Biochemist: The target is serine/threonine-protein kinase 25 from Myxobolidae: MGPIAETCCQTLIRDCLRGLNYLHMNMKIHRDIKCANILLSDIGDVKLADFGVAGHLTATCNKRSTFVGTPYWMAPEVIKEEEYGTNVDIWSLGISAIEMVDTEPPHYDKHPMQSLLLIAKNNPPAPKNTKISDAFKEFIALCLTKDPAEVFHA

The starting design is a 92-residue minibinder: LRRLREEEDERRREDRRELRESLEELKGDDPEELFRFLMVLLRYLIRSDPDEVDDLLAELIFEFFMETRDRFSDRDREEILDLFRRFRRARE

Co-folded model of the target and the binder:
Amino acid sequence: MGPIAETCCQTLIRDCLRGLNYLHMNMKIHRDIKCANILLSDIGDVKLADFGVAGHLTATCNKRSTFVGTPYWMAPEVIKEEEYGTNVDIWSLGISAIEMVDTEPPHYDKHPMQSLLLIAKNNPPAPKNTKISDAFKEFIALCLTKDPAEVFHA
Amino acid sequence: LRRLREEEDERRREDRRELRESLEELKGDDPEELFRFLMVLLRYLIRSDPDEVDDLLAELIFEFFMETRDRFSDRDREEILDLFRRFRRARE
């Protein structure tokens, strides 16, 4: 599927944020935010997951994947196995927003092992699409802000 | 069929080349970061299947460890070796 129009992306992201806020207020982390999971739940009502399903999906996704964790959407602190919080879902949402407008996440042309190193060492990525608004670019940048309190830097 | 095989082989060689270049860059990092990234790669290796990470790619990670092992403490070297043992068991 080609790039998603910015107004459609905003609607999907707003619905995802609503669902994430509920999970995070209940001290739960989704850990598998990506366009495939957002768009799979998009029929009728986009809720990132019904809350029970989100908890089960995290466990089930780990068991059902034929690939050992696809790292492209992972926050650096998850990759480094540092102590992390709910912000890891916000990072993955930012990567999903890039995926919506660029059709693939950053580093998707690289082997998964290569992408692990790139995500952990590099500055946060930015979308390649130049036709999106400055506000949307800023939203993505905020999602991808590395937290100085994370174990690696704290 | 032969063309598809050759394209896959070329892609695997490119993956190995790119990973080797990234590993060489890691040698410039301090020993604590080097250890951390090596552990990240080994944990991924253990969970991977042979179609995603073949033996040549896994061997590249082992060679990198052998080239850099003097920079690690005895404890860190044993942790790395334990993960290599776990990898071998996972692939049997």

How does it sit?

Structural biologist: Every structure and outcome here is computed, not measured. The binder's second helix lays F37, V40, L41 and Y44 against the target helix spanning P112 to K121, with V40 also reaching target I79. Its first and third helices flank the site. Binder E18, D29, R36 and R43 form salt bridges with target K110, K121, E82 and E81, respectively.

Biochemist: Is D15S/E52A something I'd regret ordering?

Structural biologist: Probably; predicted binding is far worse, with no reliable pose. Binder D15 rests against target H111, and E52 makes a backbone hydrogen bond with it. Removing both acids may weaken that edge, though I can't separate their effects.

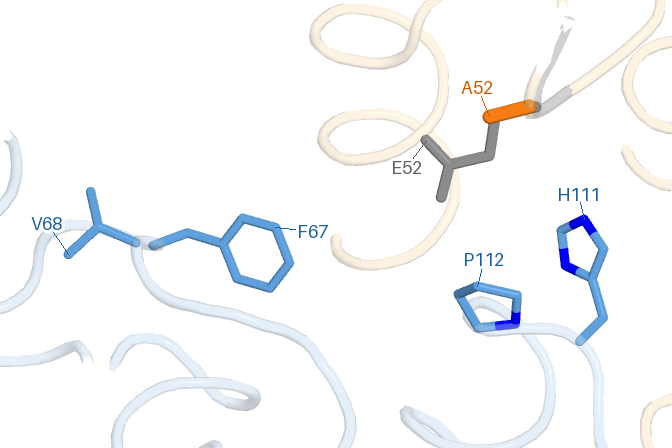
E52A near target H111 and P112, with the old side chain gray, the new one orange and target residues blue. These views use one predicted model apiece and draw its polar contacts as dashes; the text counts only contacts that most of the models share.

Biochemist: Does V40I/Y44M/D49Y leave binding unchanged?

Structural biologist: No, it's predicted to fall. Binder I40 adds target K80 to its contacts, M44 keeps the tyrosine's partners P112, M113 and L116, and position 49 makes no lasting contact either way. Flexible methionine may fit less snugly than a ring, but the contacts don't settle it.

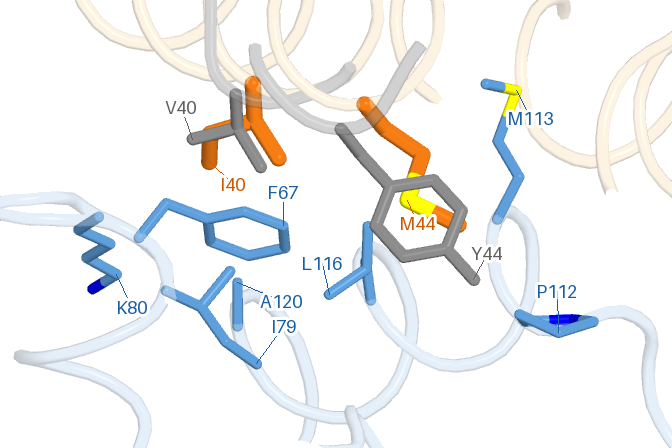
Y44M and V40I beside target I79, K80, P112, M113 and L116.

Biochemist: How would you describe the impact of L19Y/R36H/F37M/S48I?

Structural biologist: Strongly negative in the prediction, which finds no convincing complex. In the reference, binder R36 pairs with target E82 and F37 covers L117, A120 and K121. L19 only grazes the target and S48 has no steady partner, so added bulk there is also a suspect.

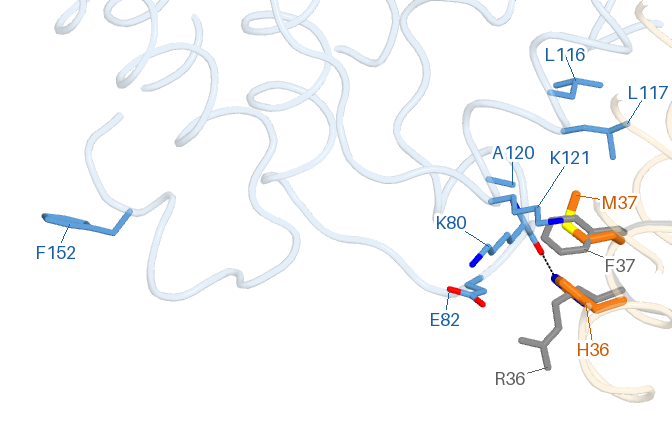
F37M and R36H near target E82, L117, A120 and K121.

Biochemist: Tell me whether D15N/L41D/L57R binds better or worse than the reference.

Structural biologist: Far worse, by prediction, and the docking becomes uncertain. Binder L41 and L57 both lean on target M113, and burying charges against a methionine is probably costly. D15, beside target H111, also loses its charge.

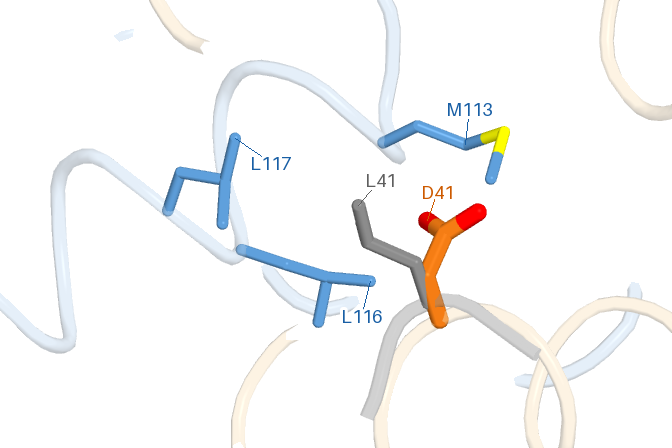
L41D laid onto the reference pose, with target M113, L116 and L117.

Biochemist: Would I regret ordering E33P/Y44N?

Structural biologist: Probably; expected binding drops sharply, without a trustworthy pose. Small, polar asparagine is unlikely to replace binder Y44 against target P112, M113 and L116. E33 has no steady contact, but proline could disturb its helix.

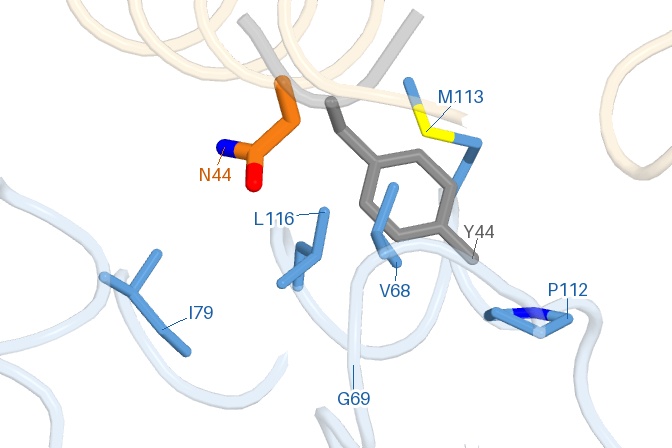
Y44N near target P112, M113 and L116.

Biochemist: Does L26F/E33F/L41Y/R47M leave binding unchanged?

Structural biologist: Yes, about unchanged in the model, although the pose shifts. Binder F26 retains target L117 and K121, F33 reaches K80, and M47 reaches F67. Y41 packs against M113 and L116 and hydrogen-bonds to M113's backbone. Losses, including binder R36's salt bridge, may offset those gains. The reference stays.

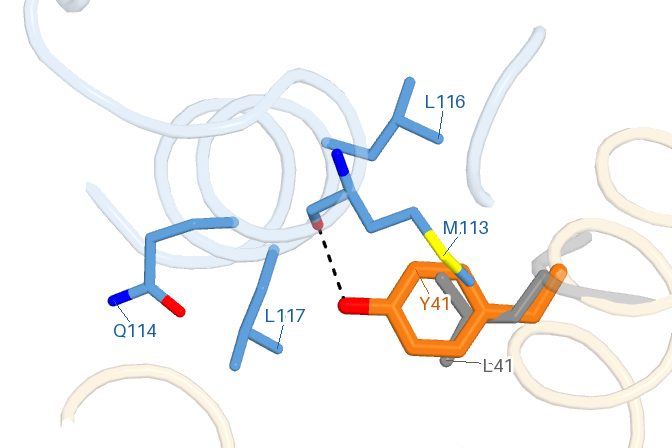
L41Y with target M113, L116 and L117, the old binder laid onto the new pose.

Biochemist: What impact does V40I/F62R have?

Structural biologist: Positive, the prediction says, so this becomes the reference. Binder I40 keeps target I79 and L116 and extends to K80, suggesting its extra carbon fills space. Position 62 makes no steady contact, but could contribute indirectly. This also points to Y44M or D49Y as the earlier liability alongside V40I.

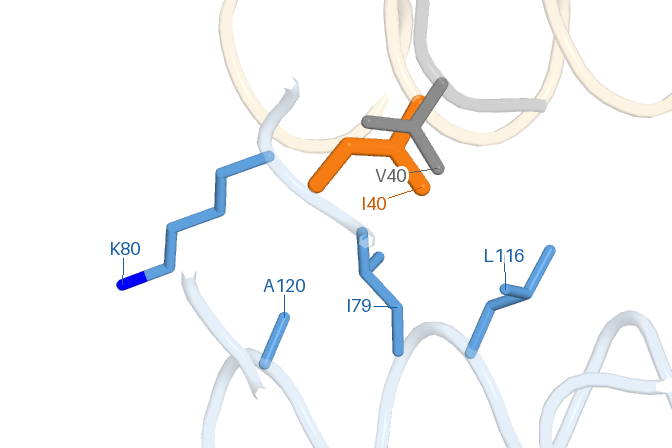
V40I among target I79, K80 and L116.

Biochemist: Is L19F/R43L/R47K/E52K better or worse than the new reference?

Structural biologist: Much worse, as computed, with no dependable placement. Leucine can't reproduce binder R43's salt bridge to target E81, and E52K reverses a charge beside target H111. Binder L19 and R47, which now touch target M113 and F67 respectively, change too, so the blame is unresolved.

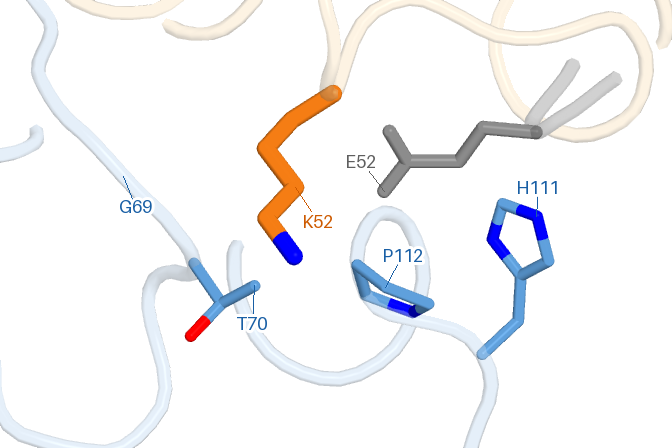
E52K laid onto the reference pose, near target H111 and P112.

Biochemist: Would E25V/I40T be an order to regret?

Structural biologist: Probably; predicted binding falls steeply and no clear pose emerges. Binder E25 only brushes target K121, whereas I40 nestles against I79, K80 and L116. I suspect threonine's hydroxyl and smaller size suit that greasy spot poorly.

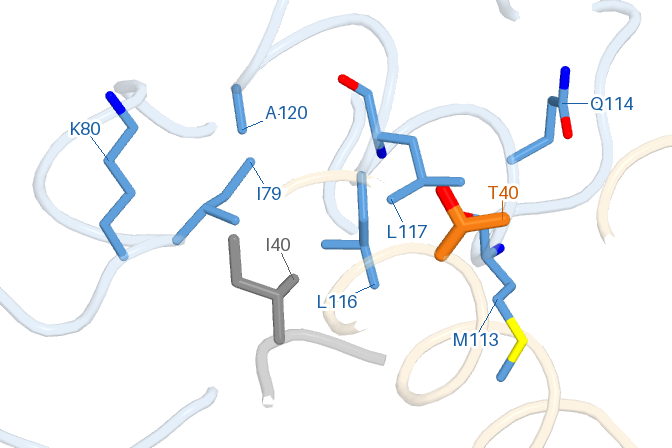
I40T laid onto the reference pose, with target I79, K80 and L116.

Biochemist: Does binding stay the same with E14R/S22T/D29E/R36E?

Structural biologist: No, modelled binding rises, and all four changes carry forward. Binder T22 keeps serine's hydrogen bond to target Q114 and adds packing on L117, plausibly through its methyl. E36 still touches K80 but trades the E82 salt bridge for nearby like charge, so that bridge looks dispensable. R14 has no steady partner, and E29 still just grazes K121. Binder R43 also gains a hydrogen bond to target I79's backbone.

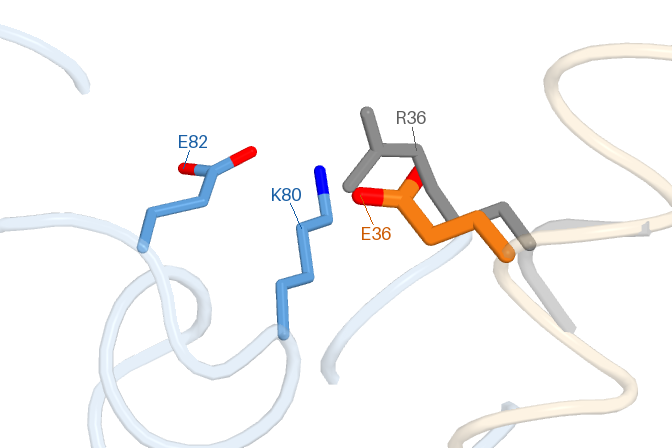
R36E beside target K80 and E82.

Biochemist: How would you rate E18Q/R43N?

Structural biologist: Heavily negative, going by the prediction. Binder Q18 loses the salt bridge to target K110 and a backbone hydrogen bond with Q114. N43 still touches E81 but gives up that salt bridge and the bond to I79. Neutral amides apparently can't replace one or both charges.

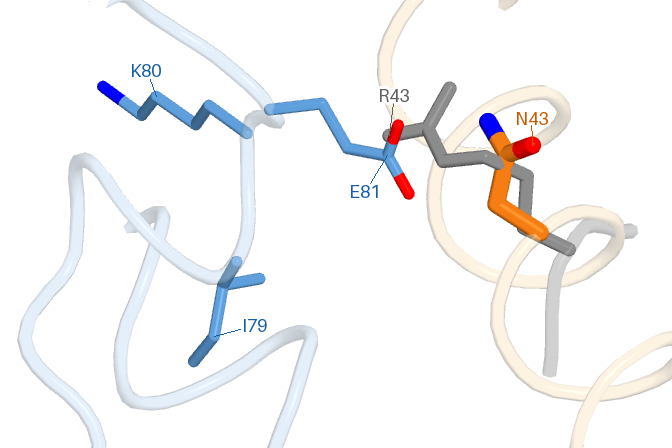
R43N near target I79, K80 and E81.

Biochemist: Tell me whether D15Y/L45M/R47Y beats the reference.

Structural biologist: No, it's predicted to bind worse. Binder Y15 stays on target H111, and position 45 remains marginal to M113. Y47 keeps F67 and gains V68 and a hydrogen bond to G69's backbone, but forfeits arginine's salt bridge to E81. Binder E18's bridge and L26's packing also go, which may outweigh new salt bridges from E29 and E36.

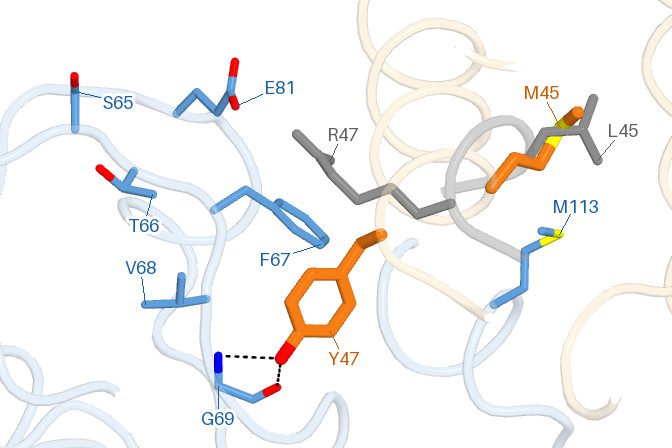
R47Y and L45M with target F67, V68, G69, E81 and M113.

Biochemist: Is F37G/L41A/E52D something I'd regret ordering?

Structural biologist: No, predicted binding improves, making this the reference. Yet binder G37 gives up nearly all the phenylalanine's packing, A41 keeps only target M113, and D52 loses the hydrogen bond with H111. Meanwhile, binder I40 gains target L117, L19 regains M113, and E29 pairs with K121. Smaller side chains may let the helices settle differently, though the contacts don't fully explain it.

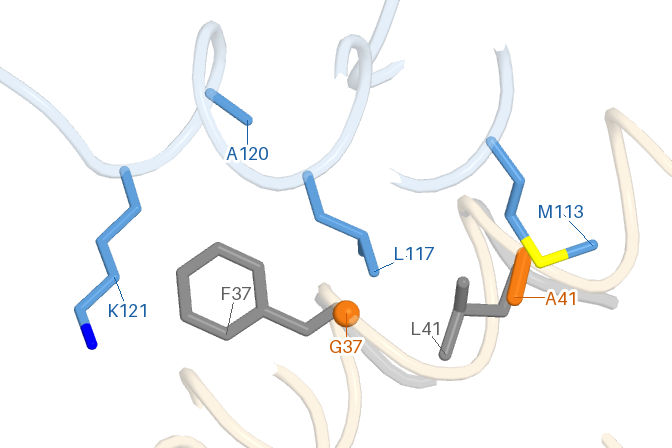
F37G and L41A facing target M113, L117, A120 and K121.

Biochemist: Does L26V/R47Y leave binding where it is?

Structural biologist: No, computed binding declines. Shortening binder L26 removes its faint touch on target L117. Y47 keeps F67 but lacks the hydrogen bond that arginine now makes to G69's backbone. Either loss could matter.

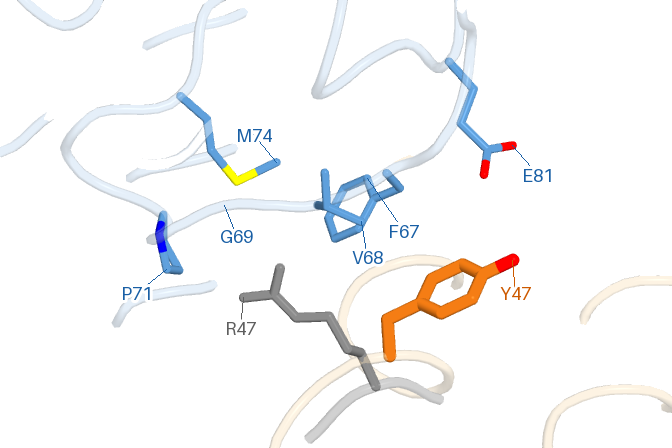
R47Y near target F67, V68 and G69.

Biochemist: And the impact of R47Y/M66R/R71L?

Structural biologist: Negligible, most likely, in the prediction, so the reference stands. This time binder Y47 keeps the bond to target G69 and packs on F67 and V68, while positions 66 and 71 have no steady contacts. Tyrosine seems tolerable here, hinting that its companions mattered in the earlier declines.

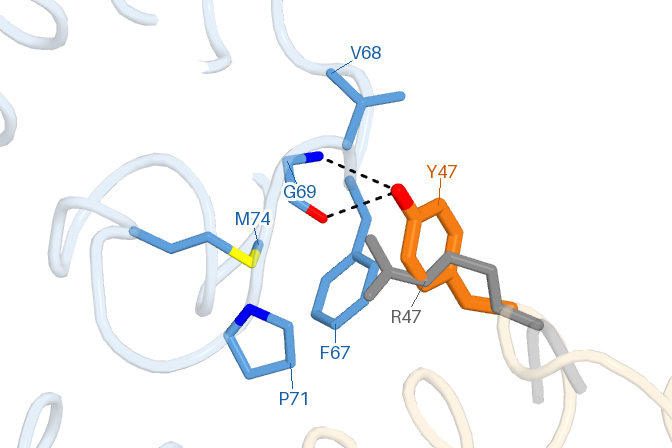
R47Y beside target F67, V68 and G69.

Biochemist: Which design comes out best overall?

Structural biologist: The one carrying E14R/S22T/D29E/R36E/F37G/V40I/L41A/E52D/F62R. It has a confidently modelled interface and is predicted to bind far better than the start: LRRLREEEDERRRRDRRELRETLEELKGEDPEELFEGLMIALRYLIRSDPDDVDDLLAELIREFFMETRDRFSDRDREEILDLFRRFRRARE

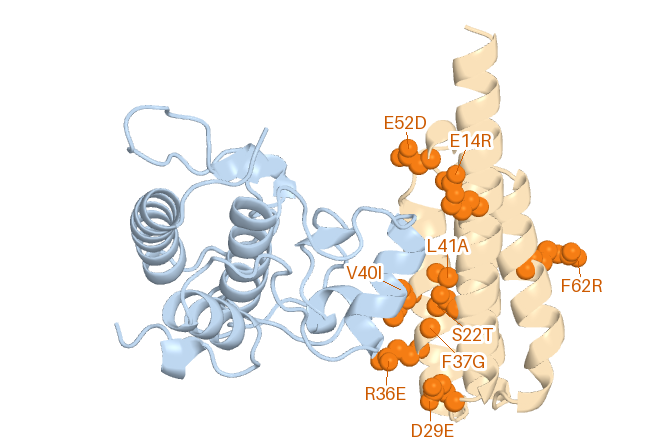
The final complex, target pale blue and binder pale orange, with side chains that differ from the start as orange spheres.

Biochemist: So what does this target want from a binder?

Structural biologist: The predictions favor a nonpolar core with charged edges, though changes always came in groups, so individual preferences are inferences. Binder I40 supplies a branched hydrophobic side chain for target I79, L116 and L117, and Y44 a ring over P112, M113 and L116. Binder L19, A41, L45, L57 and I61 surround target M113, and positions 37 and 41 can be small.

Around that core, they favor binder E18 opposite target K110, R43 opposite E81, an acid at 29 for K121, and threonine at 22 for Q114 and L117. Arginine or tyrosine at 47 can engage target F67 and G69. Avoid charges at binder 41 and 57, small polar residues at 40 and 44, and neutralizing 18 or 43. Keeping acids at 15 and 52, near target H111, also looks prudent, since every variant lacking either is predicted to bind worse.